# Side-chain chemistry at the interface of a minibinder and an NlpC/P60 peptidase

A surface that mixes positive charge with exposed hydrophobic groups poses a double problem. A binder must cover the nonpolar side chains without stranding nearby charges and backbone groups away from water. The site considered here, on the Gene Transfer Agent NlpC/P60 family peptidase ORFG14 from Pseudomonadota, is such a surface: a helical stretch of arginines and tryptophans beside strands and loops of mixed polarity.

Target sequence: MTDASPVVDAAAIVRAARGWIGTPYHHQASVRGVGTDCLGLVRGVWRELYGADAERPPPYSRDWAEGGGVETMLEAAARHMRPVTDGERAAGDVVVFRIRPGAVAKHAAILSSPMAMIHAMEGATVCEVPLSRWWLRRMAGVFSFPRGDV

Starting minibinder, 71 residues: LDDWSDEEVADFVEGLSDLVEATPFKKDPAFVASIKELRELSEKGEMFEVLEALADPKNPFHIQFNWFVLS

This is the structural model for those sequences.
């Protein structure tokens, strides 16, 4: 049984994410160039990197938007991806944000560098922006895409 | 609206400016005029006026503001 090691590195992740720039925002969509939301971007990049049979996309839950108090996005990210400390964040990592104090963390982006991110925002298109102080104050977790194994 | 410090309001306006530059909004006169006004208010320290403008449903950034406020 000889599998080539999966080649998922920072450059490949960022290149895939940049291919989504200009994709219009559509809630719960994940179709490059057609429509995506923030999680749909991460799911779409995952799909492009790991193929049509990618195991589990980074998960989201219907209740992440409301105050069940359950951190379903952070918990699922921690189950499927490797946690990284904020100071060790790097290109290709996924950052999850908590927008308001006390809310559930429910926004996600893909870092193009330690200080820049690619994300989908309602009312706009997928774009690459600086990881401004507004976003830095709201970082709730950083996660690396899984390495290789099936 | 009542949770944001003046510094957070200013940082939000900076983020909207980044969004404009990174998207087709930079070619839309409504977004360009609105970001110019918001930046002028922010630079003067008129943060309540920034929030008041964003709360207006006719403001082109109202969707983003609502998403951030309501999330």
């Amino acid at each position: 049984m000889t599998d080539a090691s999966p080649v998922v590195d920072a450059a490949a992740i960022v290149r895939a994410a940049r291919g989504w720039i200009g994709t219009p925002y559509h809630h719960q969509a994940s179709v490059r160039g057609v429509g995506t939301d923030c999680l749909g971007l991460v799911r779409g990049v995952w799909r492009e990197l790991y193929g049509a049979d990618a195991e589990r996309p980074p998960p989201y839950s219907r209740d992440w938007a409301e105050g069940g108090g359950v951190e379903t996005m952070l918990e699922a990210a921690a189950r499927h991806m490797r946690p990284v400390t904020d100071g060790e964040r790097a290109a290709g990592d996924v950052v999850v944000f908590r927008i308001r104090p006390g809310a559930v963390a429910k926004h996600a982006a893909i870092l193009s560098s330690p200080m820049a991110m690619i994300h989908a925002m309602e009312g706009a298109t997928v774009c690459e922006v600086p990881l401004s102080r507004w976003w830095l104050r709201r970082m709730a977790g950083v996660f690396s895409f899984p390495r290789g194994d099936v | 609206l009542d949770d944001w410090s003046d510094e957070e309001v200013a940082d939000f306006v900076e983020g909207l400016s980044d969004l404009v530059e990174a998207t087709p909004f930079k070619k839309d006169p409504a977004f360009v005029a609105s970001i110019k006004e918001l930046r002028e208010l922010s630079e003067k320290g008129e943060m309540f006026e920034v929030l008041e403008a964003l709360a207006d449903p006719k403001n082109p950034f109202h969707i983003q503001f609502n998403w951030f406020v309501l999330s």

All structures and changes in binding described here are computed from modelled interfaces, and none is measured. Each candidate carries a mutation in the binder and is compared with the parent, the best design up to that point, which is initially the starting sequence.

## Lysine in place of Gln64

Lysine in place of Gln64 is predicted to leave the binder far less able to bind the target. The glutamine, in helix 4, rests against target Met121 and hydrogen-bonds to the backbone of target Glu122. Lysine keeps the methionine contact but loses the hydrogen bond, a plausible cause of the decline. The salt bridge from binder Glu8 to target Arg137 also disappears.

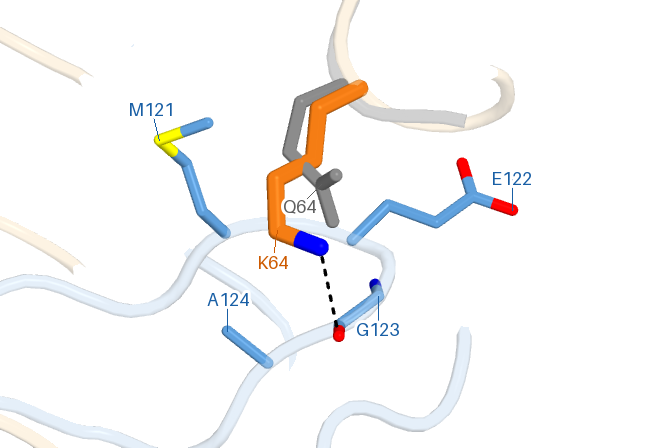
Lysine (orange) in place of Gln64 (gray), with target Met121, Glu122, Gly123 and Ala124 in blue. The close-ups each come from a single predicted structure, whose polar contacts are dashed; some don't hold up in repeat predictions, and the text doesn't count them.

## Alanine in place of Val69

Alanine in place of Val69 greatly weakens predicted affinity. In the parent, this helix 4 residue hydrogen-bonds through its backbone to target Arg100. Alanine has the same backbone groups, but the candidate cannot be placed reliably on the target, so the loss remains unexplained.

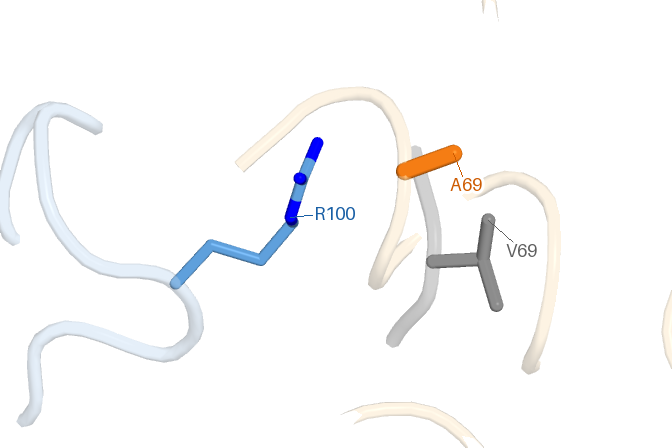
Alanine in place of Val69, with target Arg100.

## Glutamine in place of Glu8

The computed outcome for glutamine in place of Glu8, relative to the parent, is a large loss. The glutamate projects from helix 1 to form salt bridges with target Arg137 and Arg138. Glutamine preserves its shape without its charge, which suggests an electrostatic cause, although the modelled complex is too uncertain to confirm one.

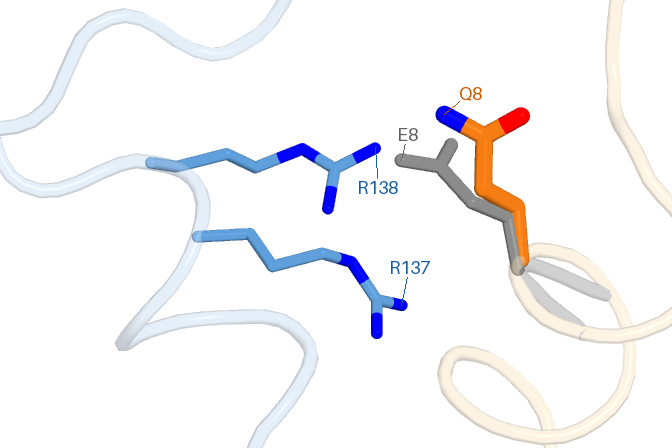
Glutamine in place of Glu8, laid onto the parent's pose, with target Arg137 and Arg138.

## Isoleucine in place of Glu8

The affinity expected with isoleucine in place of Glu8 trails far behind the parent's. Isoleucine gives up the glutamate's salt bridges and finds no lasting partner. The binder shifts, its Asp11 taking up target Arg138 while its Glu7 releases target Arg133. With both a polar and a nonpolar replacement faring badly, negative charge appears to matter here.

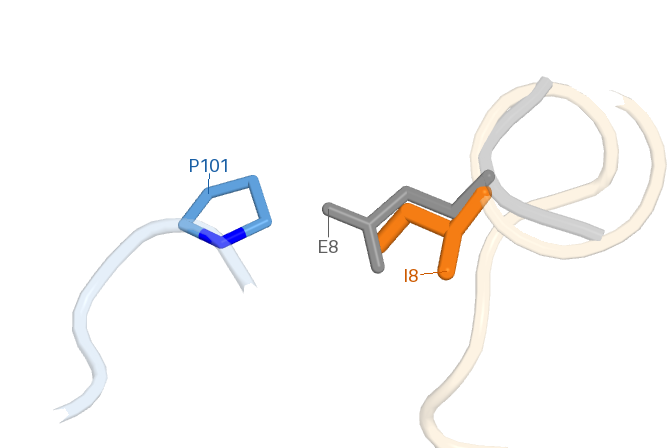
Isoleucine in place of Glu8, with target Pro101 and the parent laid onto the new pose.

## Leucine in place of Ser71

When leucine is introduced in place of Ser71, modelled binding is sharply weakened. The C-terminal serine only grazes target Ile99 and Arg100, whereas leucine settles against Ile99. The binder moves, however: its Glu8 leaves target Arg137 and Arg138 for Arg100, and its Glu7 loses target Arg133. This rearrangement probably costs more than the hydrophobic contact returns.

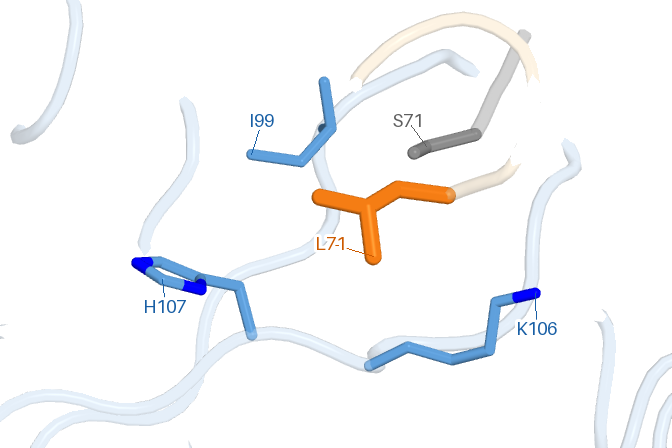
Leucine in place of Ser71, with target Ile99, Lys106 and His107.

## Threonine in place of Gln64

Threonine in place of Gln64 seems to do little to predicted binding, and the parent is retained. Threonine loses the contact with target Met121 but preserves the hydrogen bond to the target's Glu122 backbone, while binder Leu19 gains target Ala124. Lysine makes the opposite trade, so the hydrogen bond looks like the more valuable interaction.

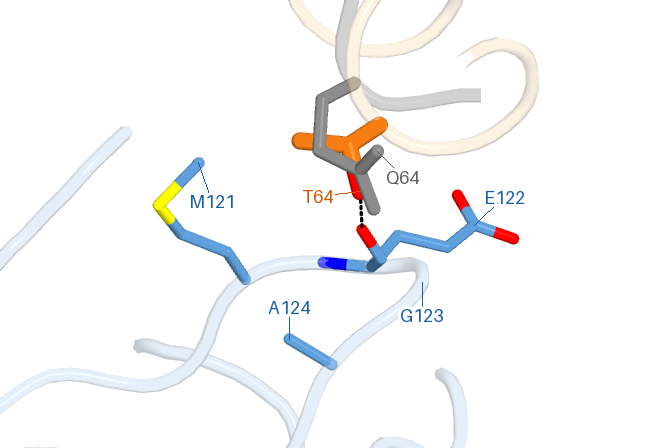
Threonine in place of Gln64, with target Met121, Glu122, Gly123 and Ala124.

## Serine in place of Thr23

The candidate with serine in place of Thr23 is expected to be much less able to bind. Threonine, in the loop after helix 1, leans on target Cys127. Serine makes no persistent contact, and binder Glu8 also loses target Arg137. Since both side chains carry a hydroxyl, threonine's methyl group is the likely contributor.

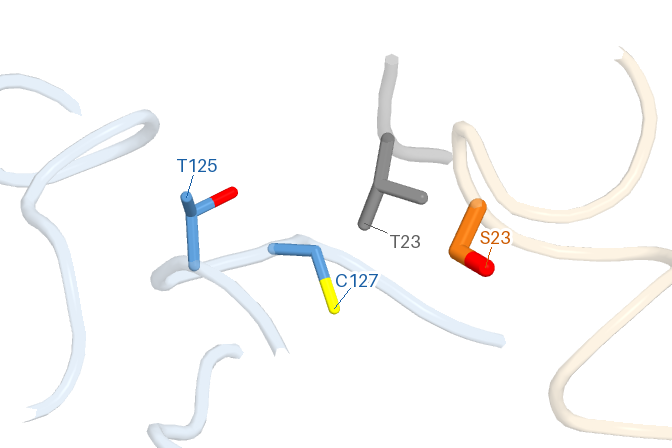
Serine in place of Thr23, with target Thr125 and Cys127.

## Aspartate in place of Phe25

Aspartate in place of Phe25 weakens computed affinity. This loop phenylalanine covers target Ala124, whereas aspartate merely brushes target Thr125. Binder Lys26 and Gln64 gain hydrogen bonds to the target's Gly123 backbone, and Lys26 reaches Ala124, but binder Thr23 leaves target Cys127. The new contacts apparently fail to repay the lost nonpolar ones.

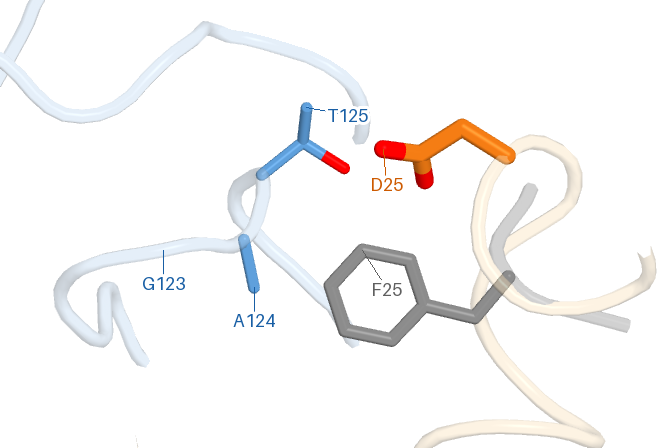
Aspartate in place of Phe25, with target Gly123, Ala124 and Thr125.

## Tryptophan in place of Ser71

Against the parent, the predicted outcome for tryptophan in place of Ser71 is a wash, and the mutation is not kept. The serine's marginal contacts give way to a backbone hydrogen bond with target Arg100. The indole itself finds no steady packing partner, which may be why its bulk adds nothing.

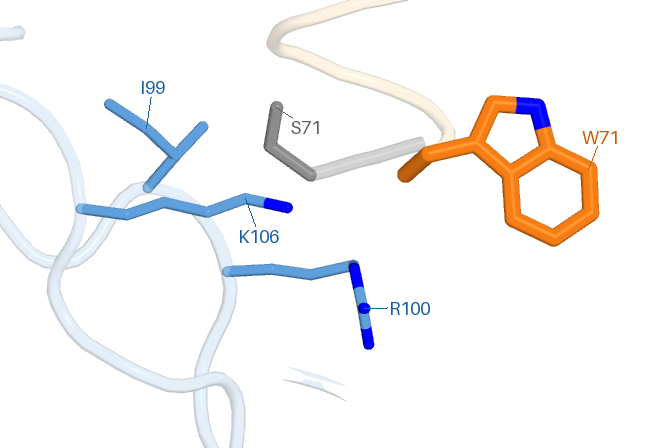
Tryptophan in place of Ser71, with target Ile99, Arg100 and Lys106.

## Phenylalanine in place of Ala22

Modelled affinity with phenylalanine in place of Ala22 falls far short of the parent's. The helix 1 alanine lies just within reach of target Cys127, Glu128 and Val129, while the ring instead meets target Pro130. Despite gains elsewhere, binder Glu7 and Glu8 lose their salt bridges to the target's helical arginines. Accommodating the ring may pull helix 1 out of register.

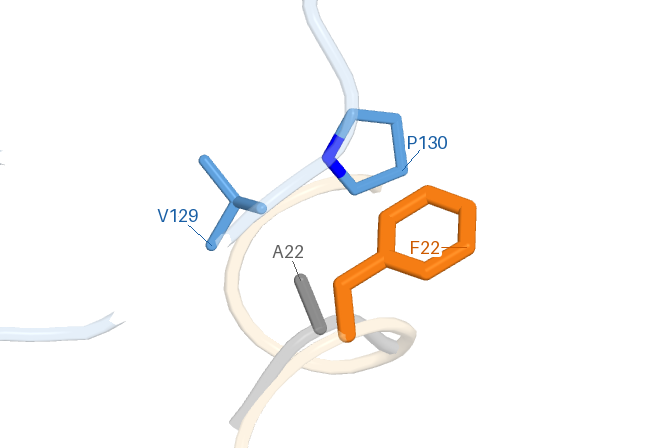
Phenylalanine in place of Ala22, with target Val129 and Pro130 and the parent laid onto the new pose.

## Leucine in place of Phe12

When the parent receives leucine in place of Phe12, predicted binding is greatly weakened. The phenylalanine, in helix 1, lies against target Trp134, which leucine scarcely reaches. Binder Trp67 gains target Met121, but binder Glu8 loses target Arg137. Hydrophobicity alone seems insufficient here without the reach or flat face of a ring.

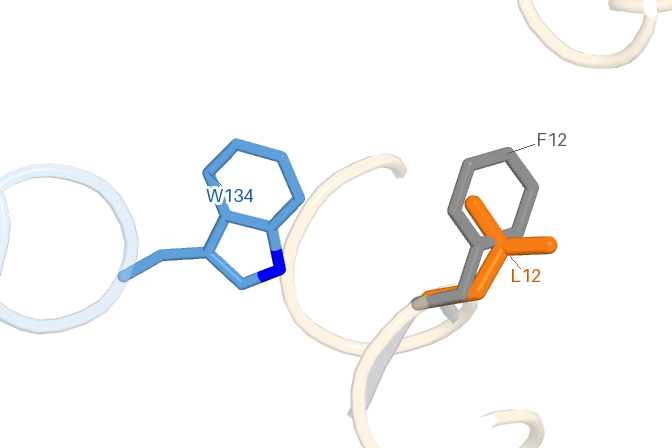
Leucine in place of Phe12, with target Trp134 and the parent laid onto the new pose.

## Lysine in place of Val69

Lysine in place of Val69 seems to hurt computed binding. The backbone hydrogen bond to target Arg100 dwindles to a glancing contact, and binder Glu7 and Glu8 lose their salt bridges, although binder Asp11 and Leu70 find new polar partners. Charge repulsion may contribute, but neutral alanine fares worse still, so valine may help position the end of helix 4.

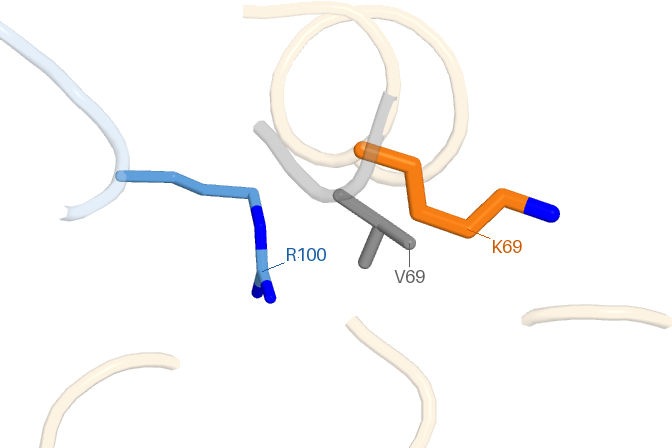
Lysine in place of Val69, with target Arg100.

## Phenylalanine in place of Trp67

Phenylalanine in place of Trp67 is predicted to make the binder far less capable of holding the target. The helix 4 tryptophan spans target Ile99 and His107. The smaller ring keeps His107 and meets target Tyr25, Met121 and Glu122, but abandons Ile99. A wider set of neighbours is evidently no guarantee of fit, and the indole may simply fill this space better.

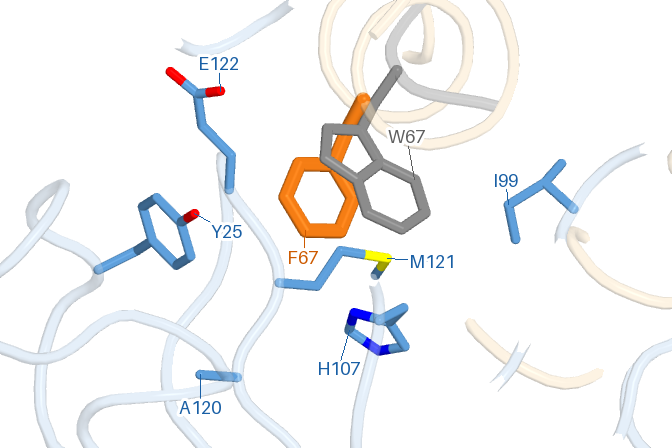
Phenylalanine in place of Trp67, with target Tyr25, Ile99, His107, Met121 and Glu122.

## Asparagine in place of Ser71

Asparagine in place of Ser71 greatly improves predicted affinity, and this candidate becomes the parent. Where serine hardly engages, asparagine lies against target Ile99 and hydrogen-bonds to target Lys106. Its amide is a natural acceptor for a lysine, and its extra length probably helps it reach.

Elsewhere, binder Ala22 gains target Cys127, binder Trp67 takes over target Met121 from binder Gln64, and the backbone of binder Leu70 bonds to target Arg100. The benefit may therefore be spread across the interface.

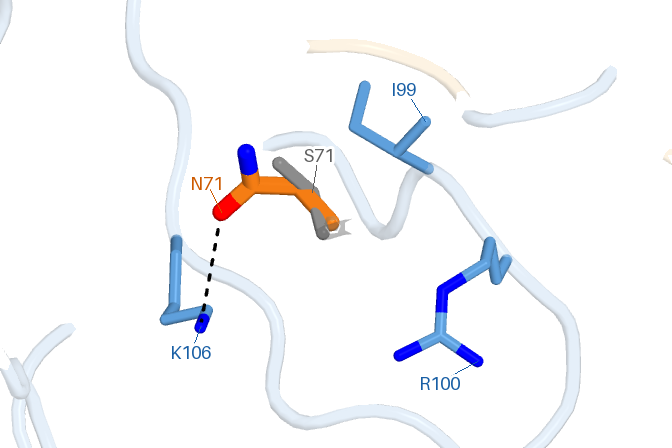
Asparagine in place of Ser71, with target Ile99, Arg100 and Lys106.

## Asparagine in place of Leu70

Compared with the new parent, asparagine in place of Leu70 brings neither gain nor loss in modelled binding, and leucine stays. Both residues hydrogen-bond to target Arg100 through the backbone at the end of helix 4, which would explain the indifference to this exchange of side chains.

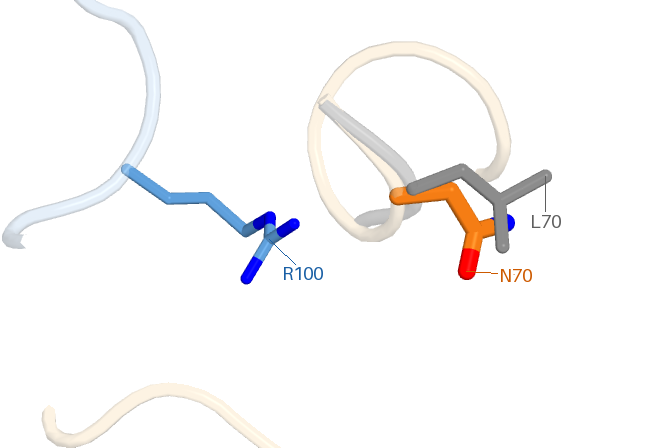
Asparagine in place of Leu70, with target Arg100.

## Proline in place of Asp18

The affinity computed for proline in place of Asp18 lies far below the parent's. Aspartate contacts target Val129 and Pro130, and proline retains only the latter. Binder Ala22 also leaves target Cys127, and helix 4 rearranges its contacts. Lacking a backbone amide hydrogen, proline probably distorts helix 1.

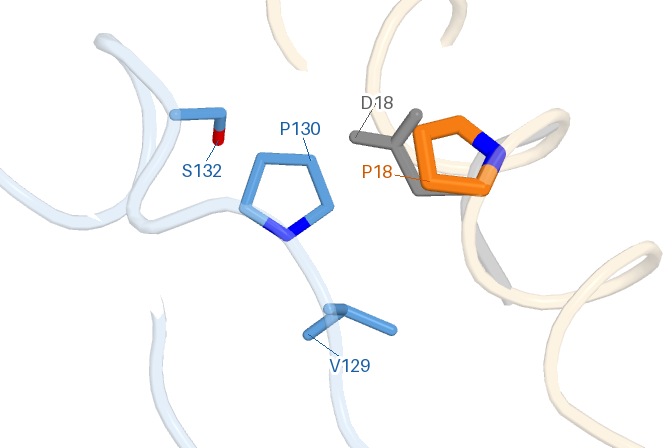
Proline in place of Asp18, with target Val129, Pro130 and Ser132.

## Alanine in place of Gly15

When alanine is introduced in place of Gly15, predicted binding improves, and the mutation joins Asn71 in the parent. Glycine has no stable contact with the target, while alanine lightly meets target Ser132, Trp134 and Trp135. The methyl group may fill a small gap, and alanine's greater helical propensity may also steady helix 1.

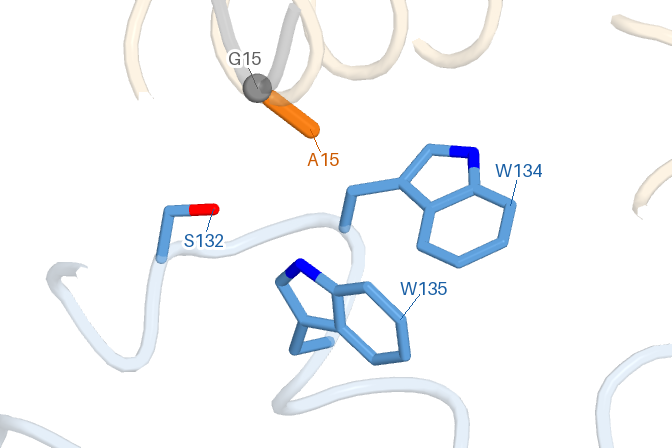
Alanine in place of Gly15, with target Ser132, Trp134 and Trp135.

## Alanine in place of Phe68

Alanine in place of Phe68 seems to help modelled binding, and it too is carried forward. The helix 4 phenylalanine contacts target Met121, Trp134 and Trp135, of which alanine keeps only Trp134. Binder Trp67 now reaches both target tryptophans, however, and binder Gln64 regains Met121.

Removing the ring plausibly lets the neighbouring indole seat more fully. That appears to outweigh the loss of backbone hydrogen bonds from binder Val69 and Asn71 to target Arg100.

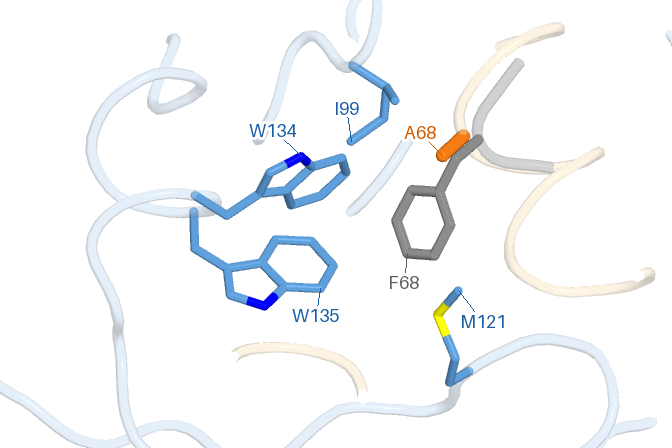
Alanine in place of Phe68, with target Ile99, Met121, Trp134 and Trp135.

## Serine in place of Asn71

Serine in place of Asn71 is expected to leave the binder about as able to bind as before, so asparagine remains. Serine loses the contact and hydrogen bond with target Lys106, but keeps target Ile99 and bonds through its backbone to target Arg100. Asparagine's earlier advantage thus seems to depend on context, fading once binder Ala15 and Ala68 are present.

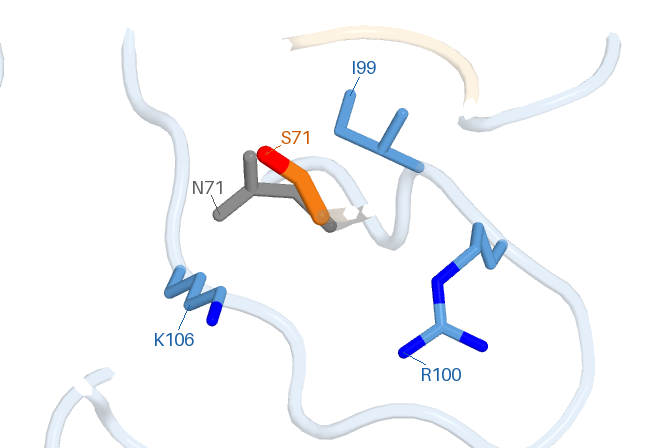
Serine in place of Asn71, with target Ile99, Arg100 and Lys106.

## The resulting design and the preferences of the site

The best design combines alanine in place of Gly15, alanine in place of Phe68 and asparagine in place of Ser71. It is predicted to bind far better than the starting sequence, and its interface is modelled with confidence.

Final sequence: LDDWSDEEVADFVEALSDLVEATPFKKDPAFVASIKELRELSEKGEMFEVLEALADPKNPFHIQFNWAVLN

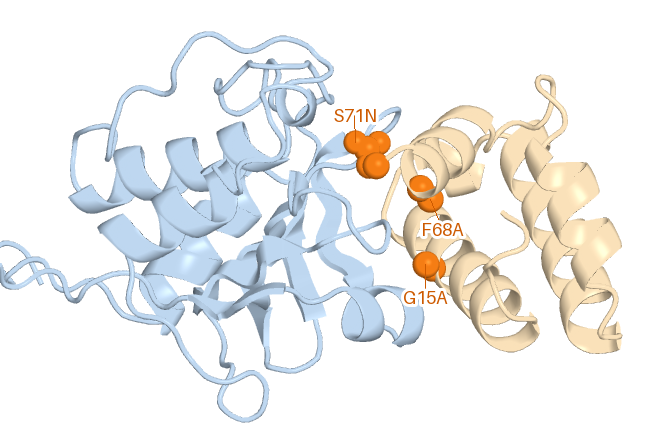
The final complex, with the target in pale blue, the binder in pale orange and the side chains that differ from the start as orange spheres.

Along binder helix 1, the predictions favor an acidic face in which Glu7, Glu8 and Asp11 meet the target's cluster of Arg133, Arg137 and Arg138, with the most direct evidence for Glu8. They also favor an aromatic ring at binder position 12 against target Trp134, and small alanines at positions 15 and 22. In the following loop, binder Thr23 and Phe25 supply nonpolar surface for target Cys127 and Ala124.

On binder helix 4, the preference is for glutamine or threonine at position 64 to bond with the target's Glu122 backbone, tryptophan at 67 with a small neighbour at 68, and valine at 69. Position 70 acts through its backbone and accepts leucine or asparagine. Position 71 suits asparagine, with serine comparable in the final background.

The predictions argue against neutralizing binder Glu8, shrinking the side chains at positions 12, 23, 25 or 67, and placing proline at 18, a bulky ring at 22, lysine at 64 or 69, or leucine at 71. Above all, they favor local contacts that fit while leaving the acidic face of helix 1 aligned with the target's arginines.